Editing a minibinder against hydroxymethylpyrimidine kinase

The target is hydroxymethylpyrimidine kinase: MQADLMTLSALGCHALTVVTAVTVQDSAGVEEVVPMDDDLLVDQARVLLADMPVAAFKIGVMGSIENIAAIAEIISDYPDVPVVLDPVLSSGRGDELADEDMVIALQELLLPLTTVLTPNSLEARRLAQADDDDDDGGDFADEDDLDDDDESAQDDHRGVATPSLDQCARQLIAAGCGHVLLTGTHESTARVANVLYGPSGVIRRDEWDRLPGSYHGSGCTLASAVAAWLAHGLDIGEAVHAAQEYTWRTLEAGFRPGMGQHLPDRFFFLRERHAAAAGGAADEGDGDDA

The starting binder has 94 residues: GLVIIAAGGPNGGGPAKSDDDPNLSPEQRRFNQLNRRLMFLLHDFDPHSAAQRAEARALIRELEALADKVSEYSLMAFFYAIDLFEDKVRLAAQ

The two are predicted to dock like this:
Amino acid sequence: MQADLMTLSALGCHALTVVTAVTVQDSAGVEEVVPMDDDLLVDQARVLLADMPVAAFKIGVMGSIENIAAIAEIISDYPDVPVVLDPVLSSGRGDELADEDMVIALQELLLPLTTVLTPNSLEARRLAQADDDDDDGGDFADEDDLDDDDESAQDDHRGVATPSLDQCARQLIAAGCGHVLLTGTHESTARVANVLYGPSGVIRRDEWDRLPGSYHGSGCTLASAVAAWLAHGLDIGEAVHAAQEYTWRTLEAGFRPGMGQHLPDRFFFLRERHAAAAGGAADEGDGDDA
Amino acid sequence: GLVIIAAGGPNGGGPAKSDDDPNLSPEQRRFNQLNRRLMFLLHDFDPHSAAQRAEARALIRELEALADKVSEYSLMAFFYAIDLFEDKVRLAAQ
Repeated sequence: MQADLMTLSALGCHALTVVTAVTVQDSAGVEEVVPMDDDLLVDQARVLLADMPVAAFKIGVMGSIENIAAIAEIISDYPDVPVVLDPVLSSGRGDELADEDMVIALQELLLPLTTVLTPNSLEARRLAQADDDDDDGGDFADEDDLDDDDESAQDDHRGVATPSLDQCARQLIAAGCGHVLLTGTHESTARVANVLYGPSGVIRRDEWDRLPGSYHGSGCTLASAVAAWLAHGLDIGEAVHAAQEYTWRTLEAGFRPGMGQHLPDRFFFLRERHAAAAGGAADEGDGDDA
Repeated sequence: GLVIIAAGGPNGGGPAKSDDDPNLSPEQRRFNQLNRRLMFLLHDFDPHSAAQRAEARALIRELEALADKVSEYSLMAFFYAIDLFEDKVRLAAQ
């Protein structure tokens, strides 16, 4: 929530928050997630939406299936309003935040209402998976060892080909998601690629210099920045590019407040203005004629 | 969490979709219009174009003249836009 408010404020938006869960966390990780009551969530959202017109929705951590369903019901009343979904399935250090039942609820209830999904590679693979029907005995085919030479699955001893990230993105769109911004793909050792998929295929590919270190909150910064630019009226391709540009600048200016990860500096542009003013003051105060 | 991004309101600047709000002061409305134009220009900015640099500087000057009469949210986006403009021009001069 803090990251979302800072990002949206920096980009000229008035953001109203509906708390979906309380997290017990520090810069190193998440210890506990306590979901809010879904009836209270609905009441808060409905009061705000009756008072003010909405330009966009951004969805992050929800905490329960009931909250997923409640949010889906709320946003379904606003079919012309862009929806950005950050499918936070794990913490920044990799702790699982969503079980299989929550992943199914995201797939069935929220993906069809989503304008832009902002998954990393792991999230894209989990969300593109069909459902939980595999646990009722779907492992009977993996003992067959029919063909060691099955070239479609040569690195998979179970004979099941791992879908490409391109295939995962296309499956998510086929499931009803409008667009997929797939983050963190690799084009080279020095650069990171982000790929925007739409109904007709790849819309844009953007490359960014790989920054050293580990960053907490870059995903929620990106998702909120996409929502901000959609709310300002950029088309999806332009909004996604502008959001990536802002996000990269926050990471480039990032800082390490504790023993954990780096944080994005969402107001980096204020610090640079202050430094320029101080440099001007130093010039005026140069020597005893200041 | 669920975040609702308001289209605007009587007391502040908001996203571009709210700049026709009749409850905005004339100064806030003008600021929103100019700031949106600046942000769009900078999105696809050619820092080697003297015409685009001159347009950006003219927008910035008019926005600065309105800055004391507008919401904090509008000022934050404006300060980001200034930093983005200066950085793109600086990098192009290298």

The binder's first six residues form a strand that pairs, backbone to backbone, with target segments H14 to T20 and A55 to V61. Its first helix lies near target W229 and L234. Its third helix runs from a hydrophobic patch around target F269 toward the charged target residues E245 and R249. None of these binders has been made or tested, so every structure and outcome is computed. Each round edits the best design so far, called the reference.

Round 1 is L2F: predicted binding holds steady versus the reference. The phenylalanine keeps the backbone hydrogen bond with target V18 and the packing against V18, F57 and I71, and also reaches target I59, I74 and I75. The added contact brings no clear benefit, and L2 stays.

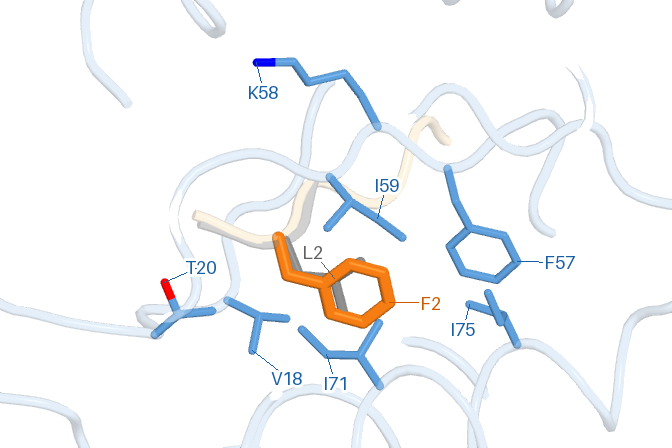
L2F beside target V18, F57, I59, I71 and I75, with the old side chain gray, the new one orange and target residues blue. Dashes in these pictures mark polar contacts in a single prediction; the discussion ignores those that don't recur across predictions.

Round 2 brings the K17A and L91R variant, which is predicted to bind the target better. Binder K17 only grazes target P82, and alanine makes no lasting contact. Binder L91 has no steady partner, whereas arginine forms a salt bridge with target E252, despite the positive target R249 nearby. Binder D83 also gains a bridge to R249. These charge pairs plausibly explain the gain, though neither edit is tested alone. Both enter the reference.

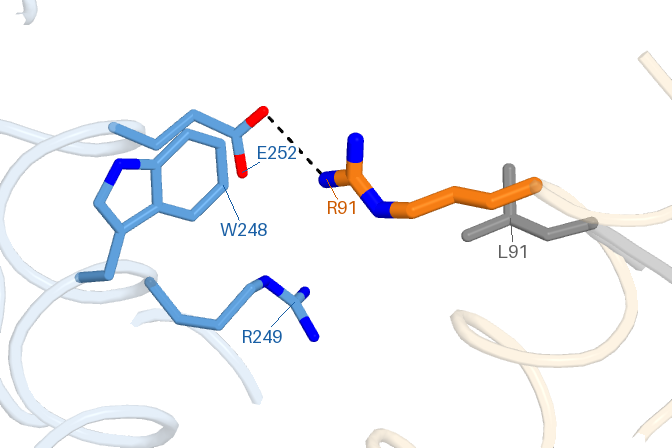
L91R with target W248, R249 and E252.

Carrying F40R and F79Y in round 3, the modelled complex appears more stable than the reference. Binder position 40 trades packing on target L234 for a salt bridge with target E238 and a hydrogen bond to the backbone of target G233. Binder Y79 still rests on target F269 and R273, though here it loses L270. Binder A7, R36 and H43 also gain contacts, so the credit cannot be divided. Both edits are carried forward.

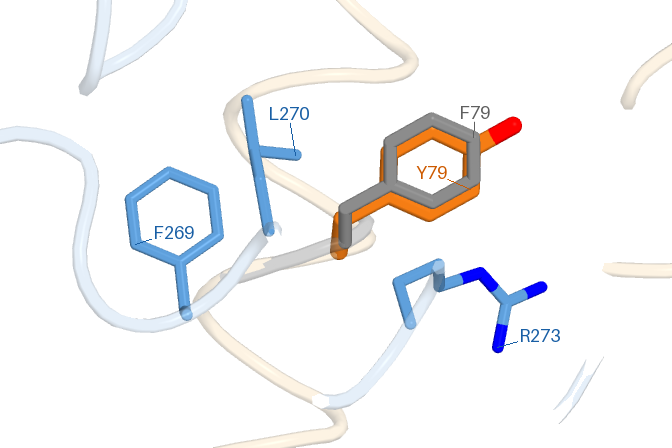
F79Y with target F269, L270 and R273.

Round 4 is A7M with Y80L: predicted binding deteriorates sharply. Binder A7 makes a backbone hydrogen bond with target P53, but methionine loses it and lies against target C13, A231 and H232. Leucine at binder position 80 keeps the tyrosine's aromatic neighbours but loses target L11. A displaced loop, a less well filled pocket or both could be responsible, and neither edit is kept.

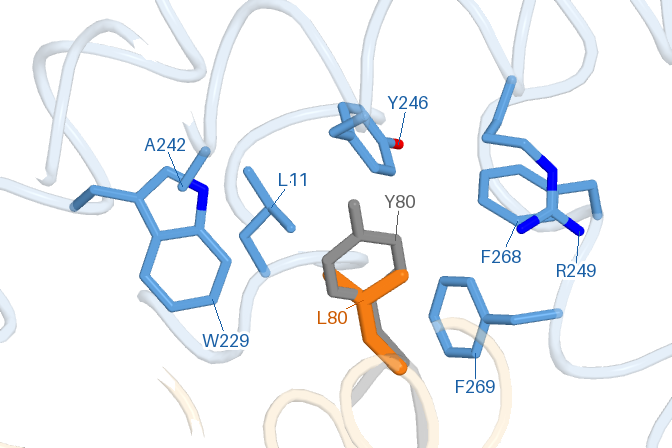
Y80L among target L11, W229, Y246, F268 and F269.

In round 5, the P15S and R36H variant is expected to bind worse. Binder P15 sits against target C13, A231 and H232, while serine has no steady contact. Binder H36 keeps the arginine's hydrogen bond to the backbone of target H232 but no longer touches G233. Lost packing at either position may explain the decline, and the reference stands.

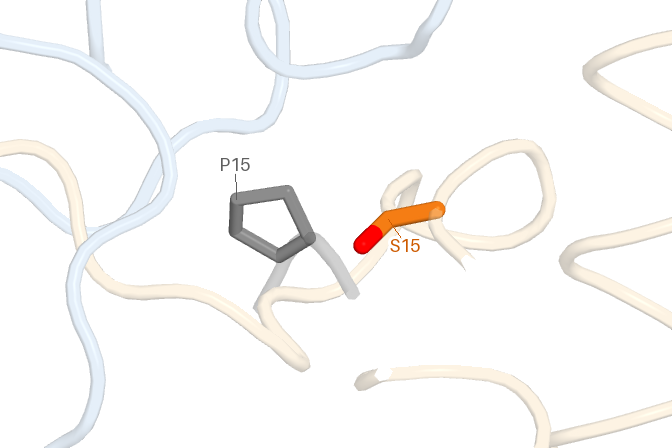
P15S, with the old binder laid onto the new pose and no target residue close enough to draw.

With I4L and R40K in round 6, the modelled complex appears about as stable as the reference. Binder L4 keeps the isoleucine's backbone pairing and hydrophobic neighbours, adding target V18. Binder K40 touches target L234 and E238 but loses the arginine's salt bridge and hydrogen bond. Those bonds may be dispensable, or I4L may offset their loss. The reference is unchanged.

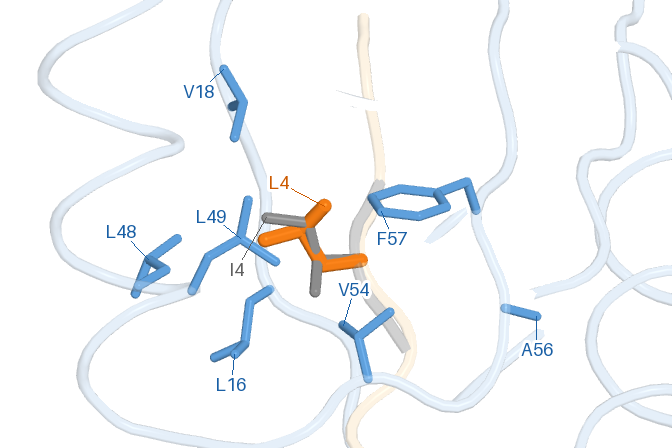
I4L among target L16, V18, L48, L49, V54 and F57.

Round 7 is D83T with K88R: computed binding deteriorates versus the reference. Threonine removes a like-charge approach to target E272, but also the salt bridge with target R249. Binder R88 bridges to target E245 just as lysine does. The lost bridge is a plausible cause, although K88R could contribute. Both edits are dropped.

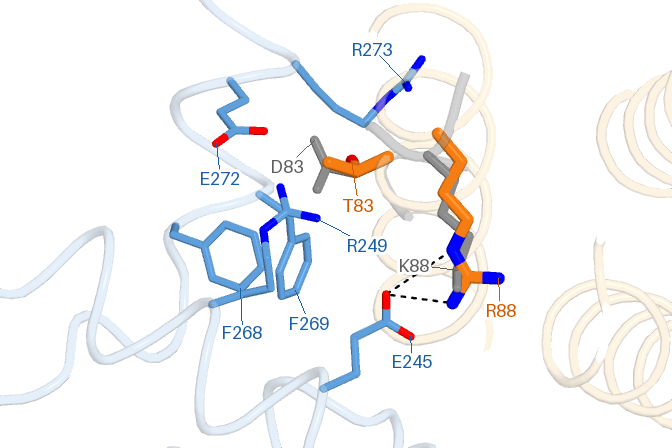
D83T and K88R with target E245, R249, F269 and E272.

Round 8 tries the L84W variant, which is predicted to bind worse. Tryptophan keeps the leucine's contact with target E245 and adds target A242, so the contacts do not explain the result. The ring may simply be too bulky here, and L84 stays.

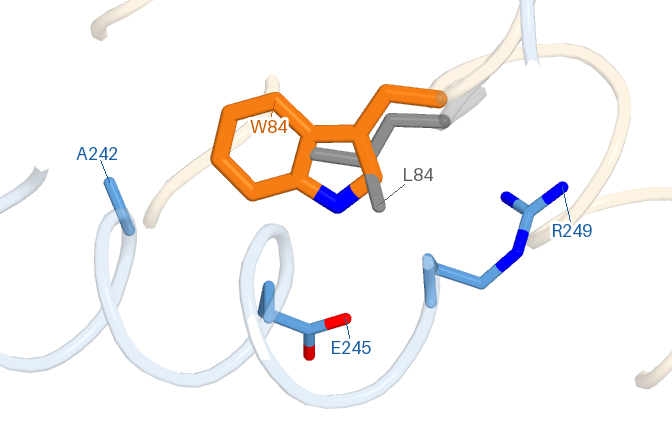
L84W with target A242, E245 and R249.

Carrying Y73F and K88Q in round 9, the modelled complex appears far less stable than the reference. Without its hydroxyl, binder residue 73 loses a hydrogen bond to target H14 and its packing on C13 and H14, retaining only target G12. Binder Q88 merely brushes target E245, where lysine makes a salt bridge. Each edit removes a polar interaction from the third helix, so either or both could account for the drop. Neither is kept.

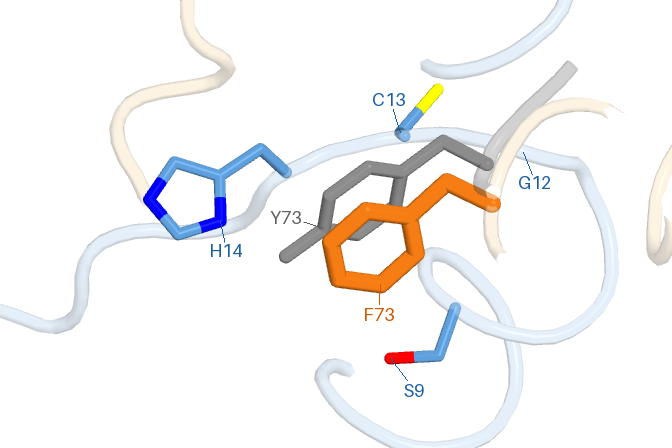
Y73F with target S9, G12, C13 and H14.

Round 10 is H43V alone: predicted binding improves over the reference. Valine gives up the histidine's hydrogen bonds to target R204 and H241 while staying against target E238 and H241. Binder D44 now forms a salt bridge with R204, and binder L84 touches target R249. The smaller side chain may free R204 for a charged partner, a reminder to inspect an edit's neighbours too. H43V joins the reference.

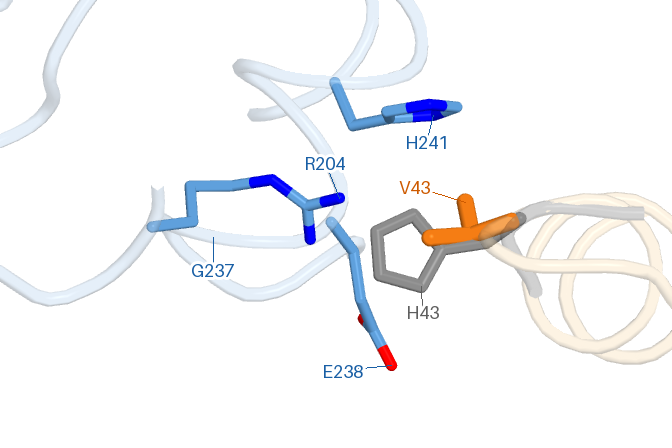
H43V with target R204, E238 and H241.

In round 11, the E72I variant is expected to bind about the same. Neither side chain makes lasting contact with the target, which probably explains why such a large chemical change matters so little. The reference keeps E72.

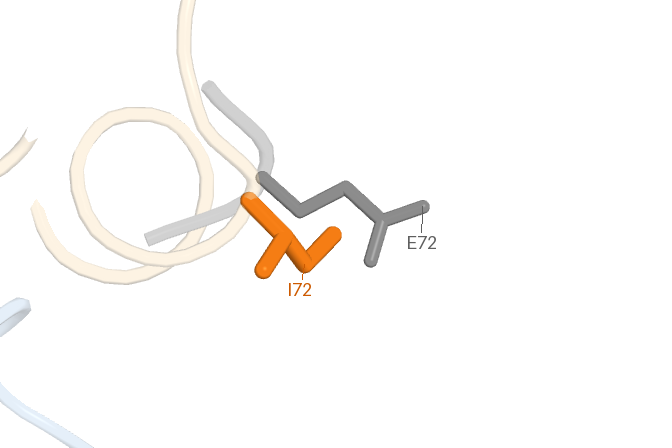
E72I, with no target residue near enough to draw.

With V3L and D83L in round 12, the modelled complex appears less stable than the reference. Binder L3 adds contacts with target L8, T17 and K58, but binder I5 and A6 lose some packing, and binder A7 loses its backbone bond to target P53. Binder L83, like threonine earlier, cannot form the salt bridge with target R249. A disturbed strand, the missing charge or both may be the cause, and the pair is set aside.

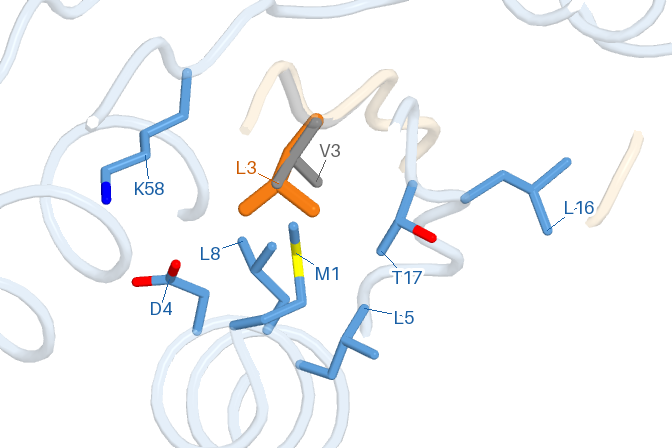
V3L with target D4, L8, T17 and K58.

Round 13 is L2A with A7G: predicted binding holds steady. Both positions lose their packing yet keep their backbone hydrogen bonds, to target V18 and P53 respectively, while binder V3 and I4 pick up contacts. Together with L2F, this suggests that position 2 depends more on backbone pairing than on side-chain size. The reference stays as it is.

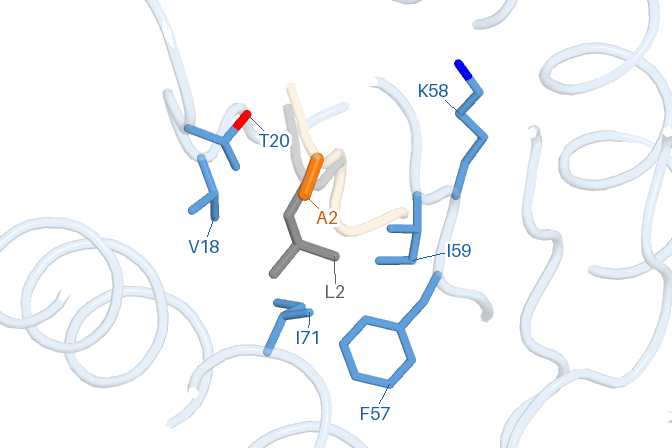
L2A with target V18, F57 and I71.

Round 14 brings the R36Q and R91K variant, which is predicted to bind worse. Binder Q36, like histidine earlier, keeps the hydrogen bond to target H232 but loses contact with G233. Binder K91 retains a positive charge but loses the salt bridge with target E252. Arginine's reach may matter at either position, and neither edit is kept.

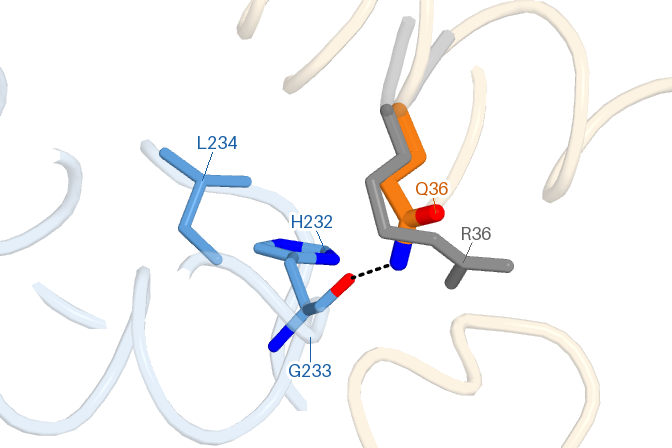
R36Q with target H232, G233 and L234.

The best design overall is the reference from round 10, carrying K17A, F40R, H43V, F79Y and L91R. It is predicted to bind far better than the start, and its interface is modelled with confidence.

Its sequence is: GLVIIAAGGPNGGGPAASDDDPNLSPEQRRFNQLNRRLMRLLVDFDPHSAAQRAEARALIRELEALADKVSEYSLMAFYYAIDLFEDKVRRAAQ

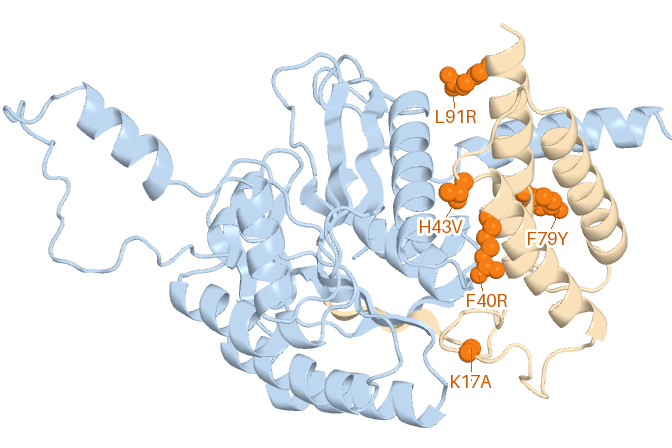
The whole final complex, with the target pale blue, the binder pale orange and side chains that differ from the start as orange spheres.

Against this target, the predictions favor a binder whose opening strand keeps its backbone pairing through position 7. Position 2 tolerates a range of hydrophobic sizes, positions 3 to 5 suit branched aliphatic side chains, and position 7 suits a small one. On the binder's third helix, M76, Y79 and Y80 cover the hydrophobic patch, with tyrosine at 73 and leucine at 84 on either side.

The favored designs also match charges: binder D44 meets target R204, binder D83 and D87 meet target R249, and binder R40, K88 and R91 meet target E238, E245 and E252 respectively. They keep binder P15 and R36 near target A231 to G233, and do better with valine than histidine at binder position 43.

The predictions argue directly against tryptophan at binder position 84. Less specifically, because the evidence comes from paired edits, they argue against enlarging binder residues 3 or 7, replacing P15, Y73 or Y80, neutralizing D83 or K88, and shortening the arginines at 36 and 91.